The binder, a nanobody, covers a patch of an archaeal helix-turn-helix type 11 domain-containing protein where a helix ends and runs through a short loop into a strand. This surface is largely charged and polar, with a pair of phenylalanines at the helix end. All structures and outcomes here come from computational prediction, with nothing measured in the lab.

Target sequence, possibly a single domain of the protein: MKYLSGLEIKKRILKALKEEKEISLRRLETKLNIGYNSIKRHCQELEFFRIVNIIKHNKNARNGRPYTSIELTNYGKDLAKNS

Starting nanobody: QVQLVETGGGLVQAGGSLRLSCVASGGTSSIKAMGWFRQAPGKERDFVAGINWSDGSTYYQDSVKGRFTISRDNAKNTVYLQMNSLKPEDTAVYYCKALLRYYGSRYDYYDVWGRGTLVTVSS

Modelled complex:
């Protein structure tokens, strides 16, 4: 397993959000090949800095499974535009 | 509406330990995360540690990993920072921060800050 720095993982999450307006944590896991708990932890740190919103979706009416996604805040969009 | 009060700061010798507490009061059901920042003289306020309020997940600045532990007591709306193996470079005013979301808003976060508590680590 390739060991990425915390800053590098955050940069890759932000790059993915430039490409996809809202993205689930499971899709980030697949797209970046980084474990789910690591993705979740980095997203929570970005949320704490008000860079991303973490969105918990209630159950899908058909399958009943909740899921979690993220998107950039306005502040996060400004940071992404300049990088 | 939410207010944060830090306690536990003081003077300690290098290698020593301190435990900081931050009690949240008011409309605390809106809290998404809490954590600690610190500000040394002449420097910007730096992140130390945070904890997600829904699932208890923690995240740390690299320089404090293994020495500092953030934890919480949900029943008391309190977050703690256990600081071990303190070094003179840990000297700073430590601020508690809570991240809140405006009621009904998907996008509108805001911060609430405590007054700070001074930690001085002497060599």
């Amino acid at each position: 397993m390739k060991y990425l720095s915390g800053l590098e993982i955050k940069k890759r999450i932000l790059k993915a959000l430039k490409e996809e307006k809202e993205i689930s944590l499971r899709r980030l896991e697949t797209k970046l090949n980084i474990g789910y708990n690591s993705i979740k932890r980095h997203c929570q740190e970005l949320e704490f800095f008000r860079i991303v919103n973490i969105i918990k979706h209630n159950k899908n009416a058909r399958n009943g499974r909740p899921y979690t996604s993220i998107e950039l805040t306005n502040y996060g969009k400004d940071l992404a535009k300049n990088s | 509406q939410v207010q944060l009060v830090e306690t536990g700061g003081g003077l300690v010798q290098a290698g020593g330990s301190l435990r900081l507490s931050c009690v949240a009061s008011g409309g605390t059901s809106s809290i998404k995360a809490m954590g600690w920042f610190r500000q040394a003289p002449g420097k910007e306020r730096d992140f130390v540690a945070g904890i997600n309020w829904s699932d208890g997940s923690t995240y740390y600045q690299d320089s404090v990993k293994g020495r500092f532990t953030i934890s919480r007591d949900n029943a008391k709306n309190t977050v703690y920072l256990q600081m071990n193996s303190l070094k003179p470079e840990d000297t700073a005013v430590y601020y508690c921060k809570a991240l809140l979301r405006y009621y009904g808003s998907r996008y509108d976060y805001y911060d609430v800050w405590g007054r700070g508590t001074l930690v001085t680590v002497s060599s």

Residues are numbered sequentially along each chain, not by an antibody scheme, and mutations are always in the binder. The starting design is the first incumbent, the best design so far. Its Ala33 (CDR1), Lys97 and Leu99 (both CDR3) rest against target Phe48, and its framework Phe47 meets target Phe49.

## Variant 1: CDR2

Y59F is predicted to be neutral. Tyr59 has no stable contact with the target, whereas phenylalanine, lacking the hydroxyl, lies against target Phe49 and Ile51. This hydrophobic contact brings no clear gain, so the incumbent stays.

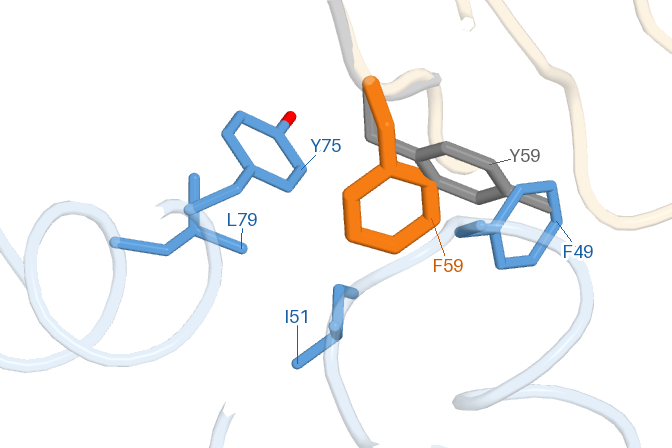
Y59F near target Phe49, Ile51, Tyr75 and Leu79, with the old binder laid onto the new pose (old side chain gray, new orange, target residues blue). Dashes in these pictures mark polar contacts in a single prediction; only those that persist from model to model count as bonds in the text.

## Variant 2: CDR2 and CDR3

S54K/D55R/Y59W/K97H underperforms badly in silico, and the model cannot place it reliably. The CDR2 positions had no lasting contacts, but Lys97 lay against target Phe48. Replacing that lysine could be responsible, as could the added positive charge and bulk in CDR2.

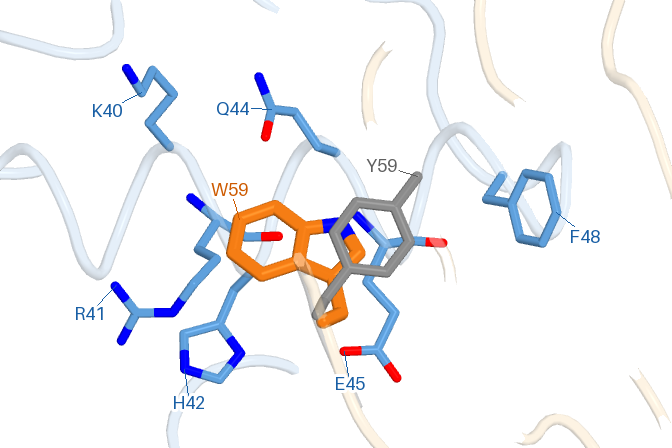
Y59W laid onto the earlier pose, near target Lys40, Arg41, His42, Gln44, Glu45 and Phe48.

## Variant 3: CDR1 and CDR3

The predicted effect of A33K/R101S/Y107S/Y109F is strongly negative, and no dependable binding mode emerges. Of these positions, only Ala33 had a steady contact, with target Phe48. A long, charged lysine may not fit beside that ring, though the CDR3 mutations could also contribute.

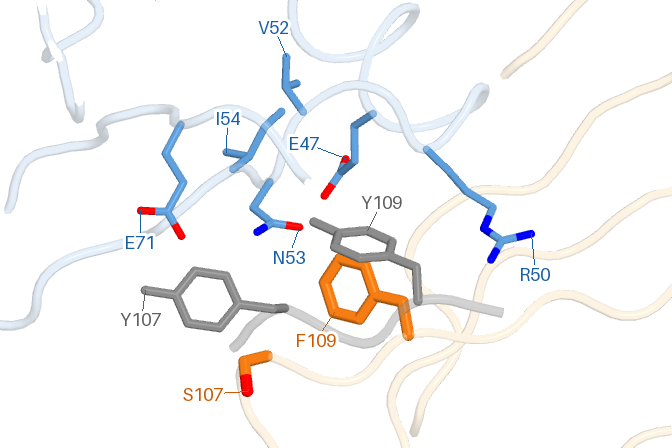
Y109F and Y107S laid onto the earlier pose, near target Glu47, Arg50, Val52, Asn53, Ile54 and Glu71.

## Variant 4: end of CDR1

G35R is predicted to be highly deleterious. Gly35 only grazes target Phe48, and with arginine there the pose becomes uncertain. Having no side chain, glycine probably leaves room that the target's ring needs.

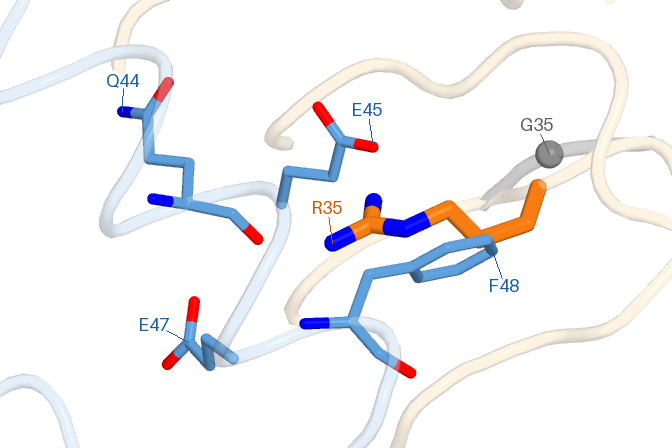
G35R laid onto the earlier pose, near target Gln44, Glu45, Glu47 and Phe48.

## Variant 5: CDR2

D55G performs on a par with the incumbent in silico and is not kept. The pose shifts, but neither aspartate nor glycine engages the target consistently, so this negative charge seems dispensable at this stage.

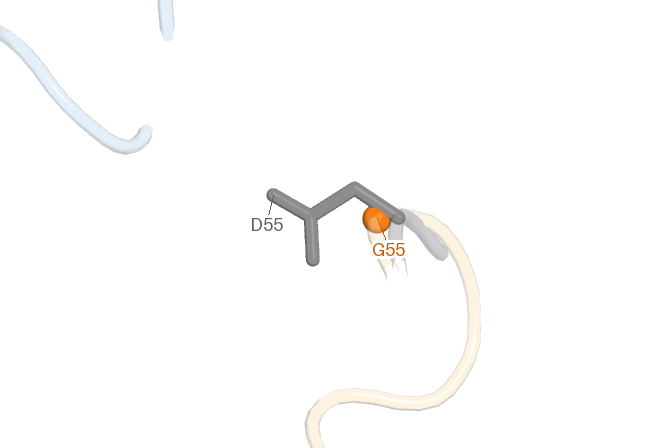
D55G with the old binder laid onto the new pose and no target residue close enough to draw.

## Variant 6: CDR1 and CDR3

M34L/L99T/R106F/D111E underperforms by a wide margin in silico and yields no trustworthy pose. Met34 brushed target Phe48, while Arg106 and Asp111 had no regular partners. Shorter, polar threonine may forfeit the packing of Leu99 against Phe48, but that mutation is not isolated here.

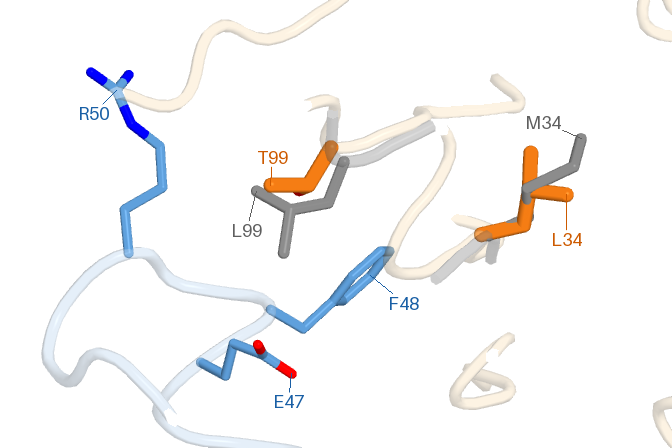
L99T and M34L laid onto the earlier pose, near target Glu47, Phe48 and Arg50.

## Variant 7: CDR3

For L99Y, the predicted effect is sharply negative. Leucine sat against target Phe48, and with tyrosine the model finds no convincing arrangement. Aromatic rings often pair well, but this site appears to need leucine's particular size and shape.

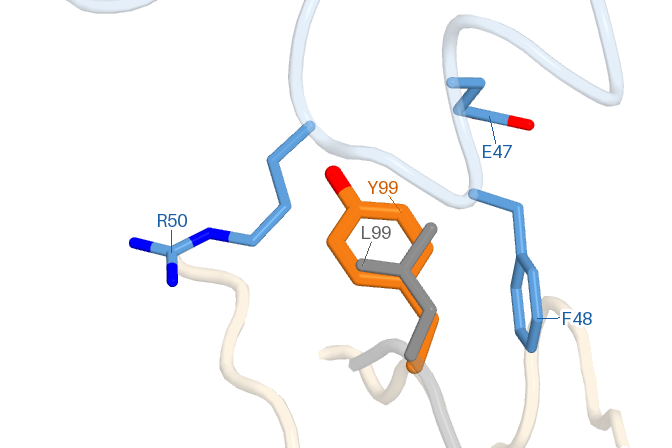
L99Y laid onto the earlier pose, near target Glu47, Phe48 and Arg50.

## Variant 8: CDR3

Y107L is predicted to be neutral, leaving the incumbent in place. Neither residue holds a contact with the target, which suggests that the aromatic ring contributes little here.

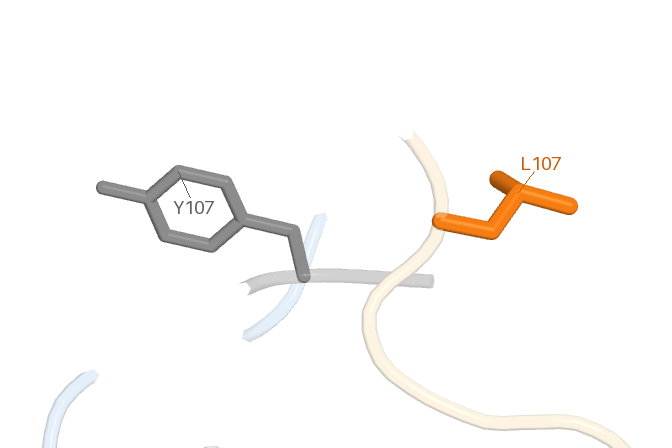
Y107L with the old binder laid onto the new pose and no target residue within drawing range.

## Variant 9: CDR2 and CDR3

N52T/L99N/Y107H/Y109S is predicted to be severely deleterious, with no reliable placement on the target. Asn52, Tyr107 and Tyr109 had no persistent contacts. Suspicion therefore falls on the polar asparagine that replaces Leu99 beside target Phe48, although the other mutations cannot be cleared.

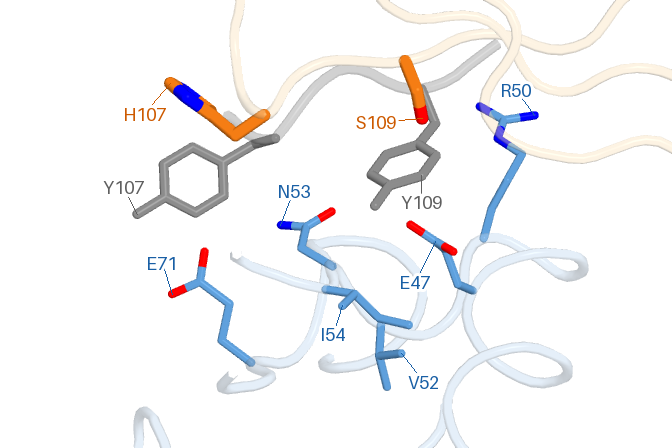
Y107H and Y109S laid onto the earlier pose, near target Glu47, Arg50, Val52, Asn53, Ile54 and Glu71.

## Variant 10: CDR1 and CDR3

In silico, A33S/L99G/Y109L/Y110W underperforms heavily, and its pose is unresolved. Ala33 and Leu99 both met target Phe48, while the tyrosines had no firm contact. Glycine removes the leucine side chain and may loosen the loop, a plausible but unproven cause.

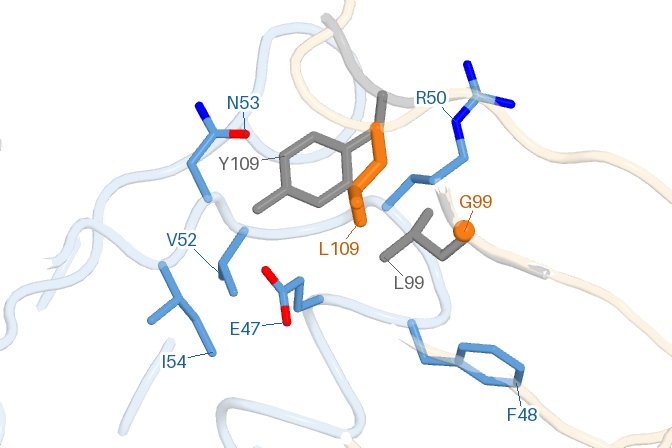
Y109L and L99G laid onto the earlier pose, near target Glu47, Phe48, Arg50, Val52, Asn53 and Ile54.

## Variant 11: all three CDRs

A33S/Y59F/R106K/Y107S outperforms the incumbent in silico and replaces it. The pose shifts, with Ser33 keeping alanine's contact with target Phe48. Phe59 packs against target Glu45 and Phe48, where tyrosine had no steady partner. Positions 106 and 107, previously unengaged, now approach the target: Lys106 grazes Asn53, and Ser107 grazes Asn53 and Glu71. Binder Ser57 also gains a hydrogen bond to target Gln44.

Phe59 may help enclose the target's ring, but Y59F alone was neutral and met different residues, so the credit belongs to the combination. A33S and Y107S also appeared in variants that fared badly, showing how little a grouped result says about each member.

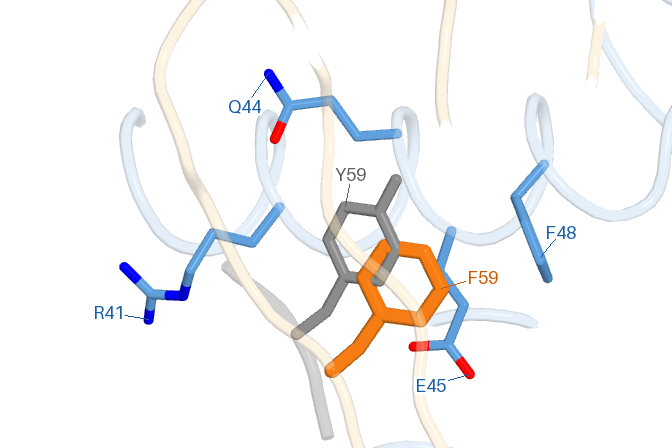
Y59F near target Arg41, Gln44, Glu45 and Phe48.

## Variant 12: all three CDRs

The predicted effect of M34L/F59Q/L99I/K106R is strongly negative, and the model no longer settles on a pose. In the incumbent, Phe59 packs against target Glu45 and Phe48, and Leu99 against target Glu47, Phe48 and Arg50. Met34 and Lys106 make only glancing contacts. Losing the aromatic ring or moving leucine's branch point could each disturb the fit around Phe48.

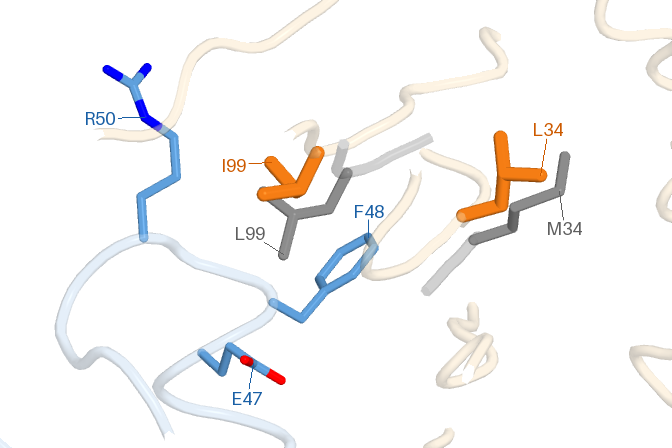
L99I and M34L near target Glu47, Phe48 and Arg50.

## Variant 13: CDR1

M34W underperforms the incumbent in silico. Tryptophan only skims target Phe48, as methionine did, so the contacts do not explain the loss. This position usually faces the nanobody core, where extra bulk might distort CDR1.

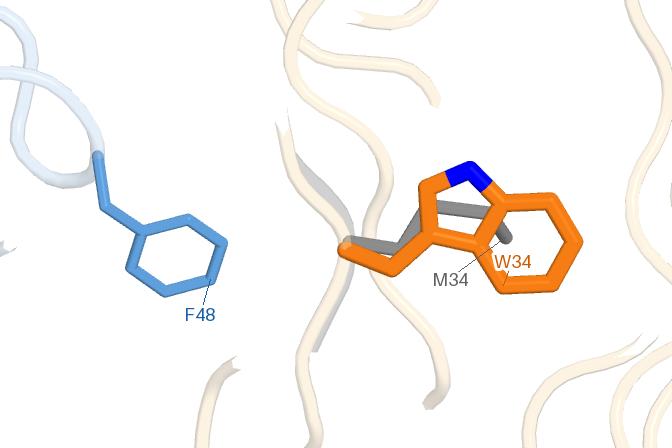
M34W near target Phe48.

## Variant 14: CDR3

L99H is predicted to be very deleterious. Leucine fits against target Glu47, Phe48 and Arg50, whereas histidine leaves the pose in doubt. Every replacement tried here, whether smaller, polar, aromatic or differently branched, accompanies a large loss. That suggests a shape-specific hydrophobic fit, though only tyrosine and histidine were tested alone.

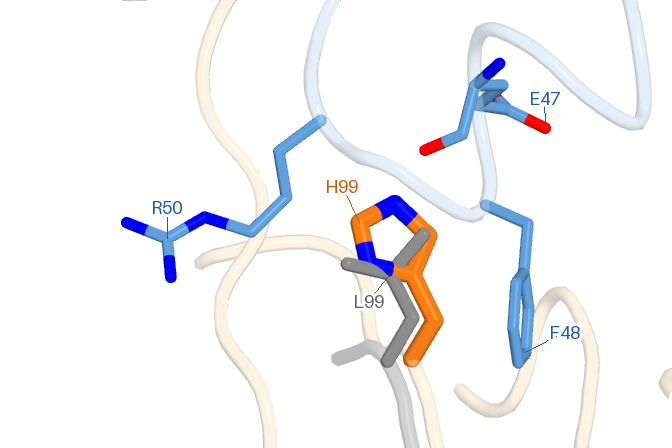
L99H near target Glu47, Phe48 and Arg50.

## Variant 15: all three CDRs

K32R/G35L/D55E/S107F falls far below the incumbent in silico, with no credible pose. Lys32, Gly35 and Ser107 only brushed the target, while Asp55 by now forms a salt bridge with target Lys40 and a hydrogen bond to target Gln44. Longer glutamate could misalign those bonds, and leucine at 35 may crowd target Phe48, as arginine presumably did. Neither cause is isolated.

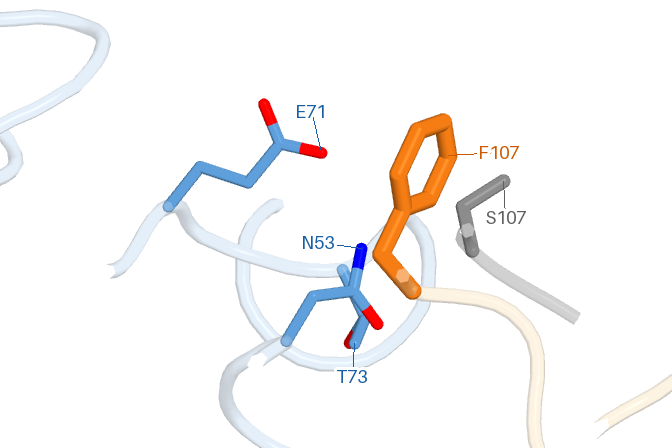
S107F laid onto the earlier pose, near target Asn53, Glu71 and Thr73.

## Variant 16: CDR2

S57H is predicted to be beneficial and becomes the incumbent. Serine's hydrogen bond to target Gln44 gives way to a histidine that packs against target Arg41 and hydrogen-bonds to target Glu45. Elsewhere, binder Tyr109 gains a backbone hydrogen bond to target Arg50. The imidazole probably suits this charged helix face because it offers both a flat packing surface and a hydrogen-bond donor.

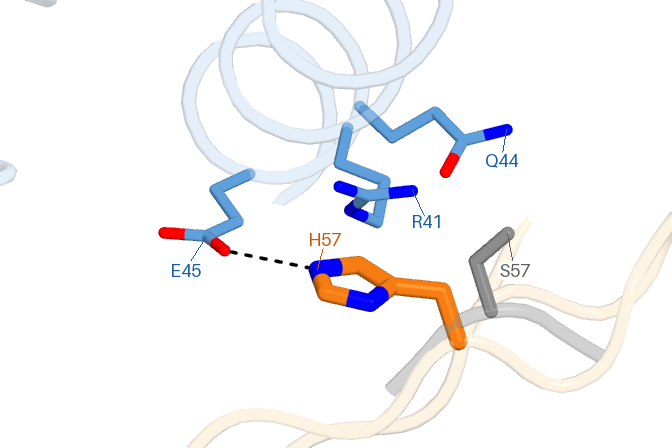
S57H near target Arg41, Gln44 and Glu45.

## Variant 17: CDR2

With F59R, the predicted effect is steeply negative. Phenylalanine lay against target Glu45 and Phe48. Arginine could in principle pair with that glutamate, yet no well-defined complex results. Ring packing appears to matter more here than complementary charge.

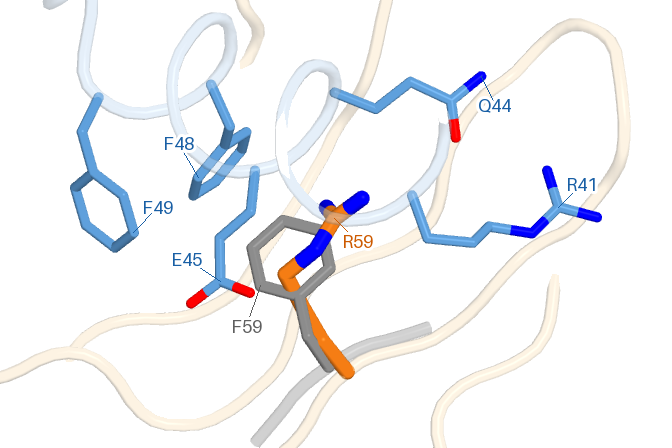
F59R near target Arg41, Gln44, Glu45, Phe48 and Phe49.

## Variant 18: CDR3

Y103S is predicted to be neutral and is not adopted. Neither tyrosine nor serine has a stable partner on the target, consistent with a position outside the interface.

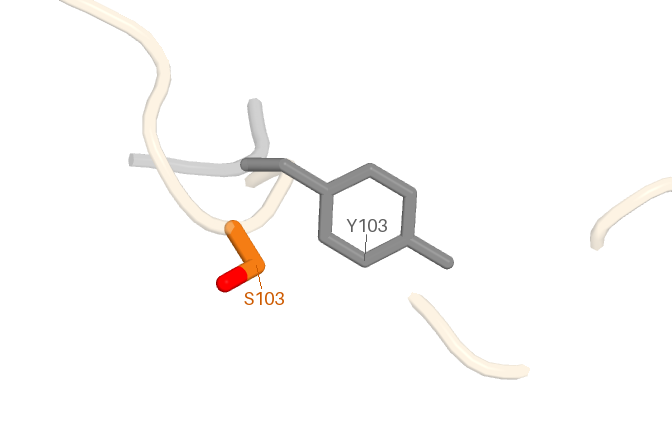
Y103S, with no target residue near enough to draw.

## The resulting design

The best design is variant 16, carrying A33S/S57H/Y59F/R106K/Y107S. It far outperforms the starting nanobody in silico, and its interface is predicted with confidence.

Final sequence: QVQLVETGGGLVQAGGSLRLSCVASGGTSSIKSMGWFRQAPGKERDFVAGINWSDGHTFYQDSVKGRFTISRDNAKNTVYLQMNSLKPEDTAVYYCKALLRYYGSKSDYYDVWGRGTLVTVSS

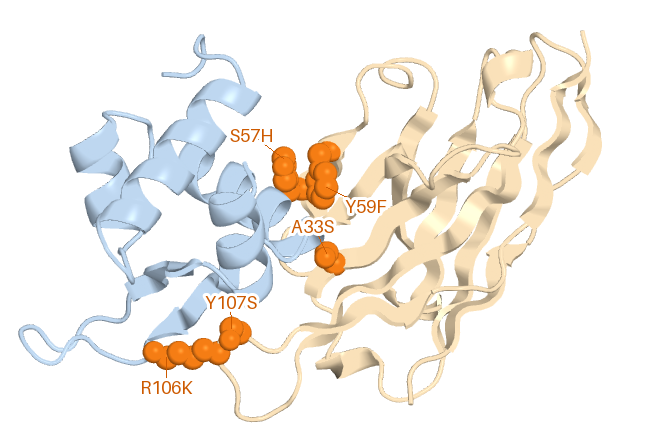
The whole final complex, with the target pale blue, the binder pale orange and side chains that differ from the start as orange spheres.

## What the target wants

The predictions favor a close-fitting cradle for target Phe48, formed by binder Ser33, Phe37, Phe47, Phe59 and Lys97. The framework phenylalanines, 37 and 47, also cover target Phe49, and Lys97 hydrogen-bonds to the Phe48 backbone. The preferred pattern is a small residue at 33, glycine at 35, phenylalanine at 59 and leucine at 99, which in the final model lies against target Glu47 and Arg50.

Around this center, the predictions favor polar partners. Along the helix, binder His57 engages target Arg41 and Glu45, while binder Asn52 packs against target Gln44 and binder Asp55 hydrogen-bonds to it. In CDR3, Asp111 forms a salt bridge with target Arg50, and Arg101 hydrogen-bonds to the backbone of target Ile54. Tyr109 hydrogen-bonds to target Glu47, Arg50 and Ile54 and packs against target Asn53 and Thr73. These CDR3 residues were never mutated alone, so their importance is inferred from the model.

The predictions argue against replacing Leu99, putting arginine at 35 or 59, or putting tryptophan at 34. Position 103 appears tolerant, as did 107 in the starting design.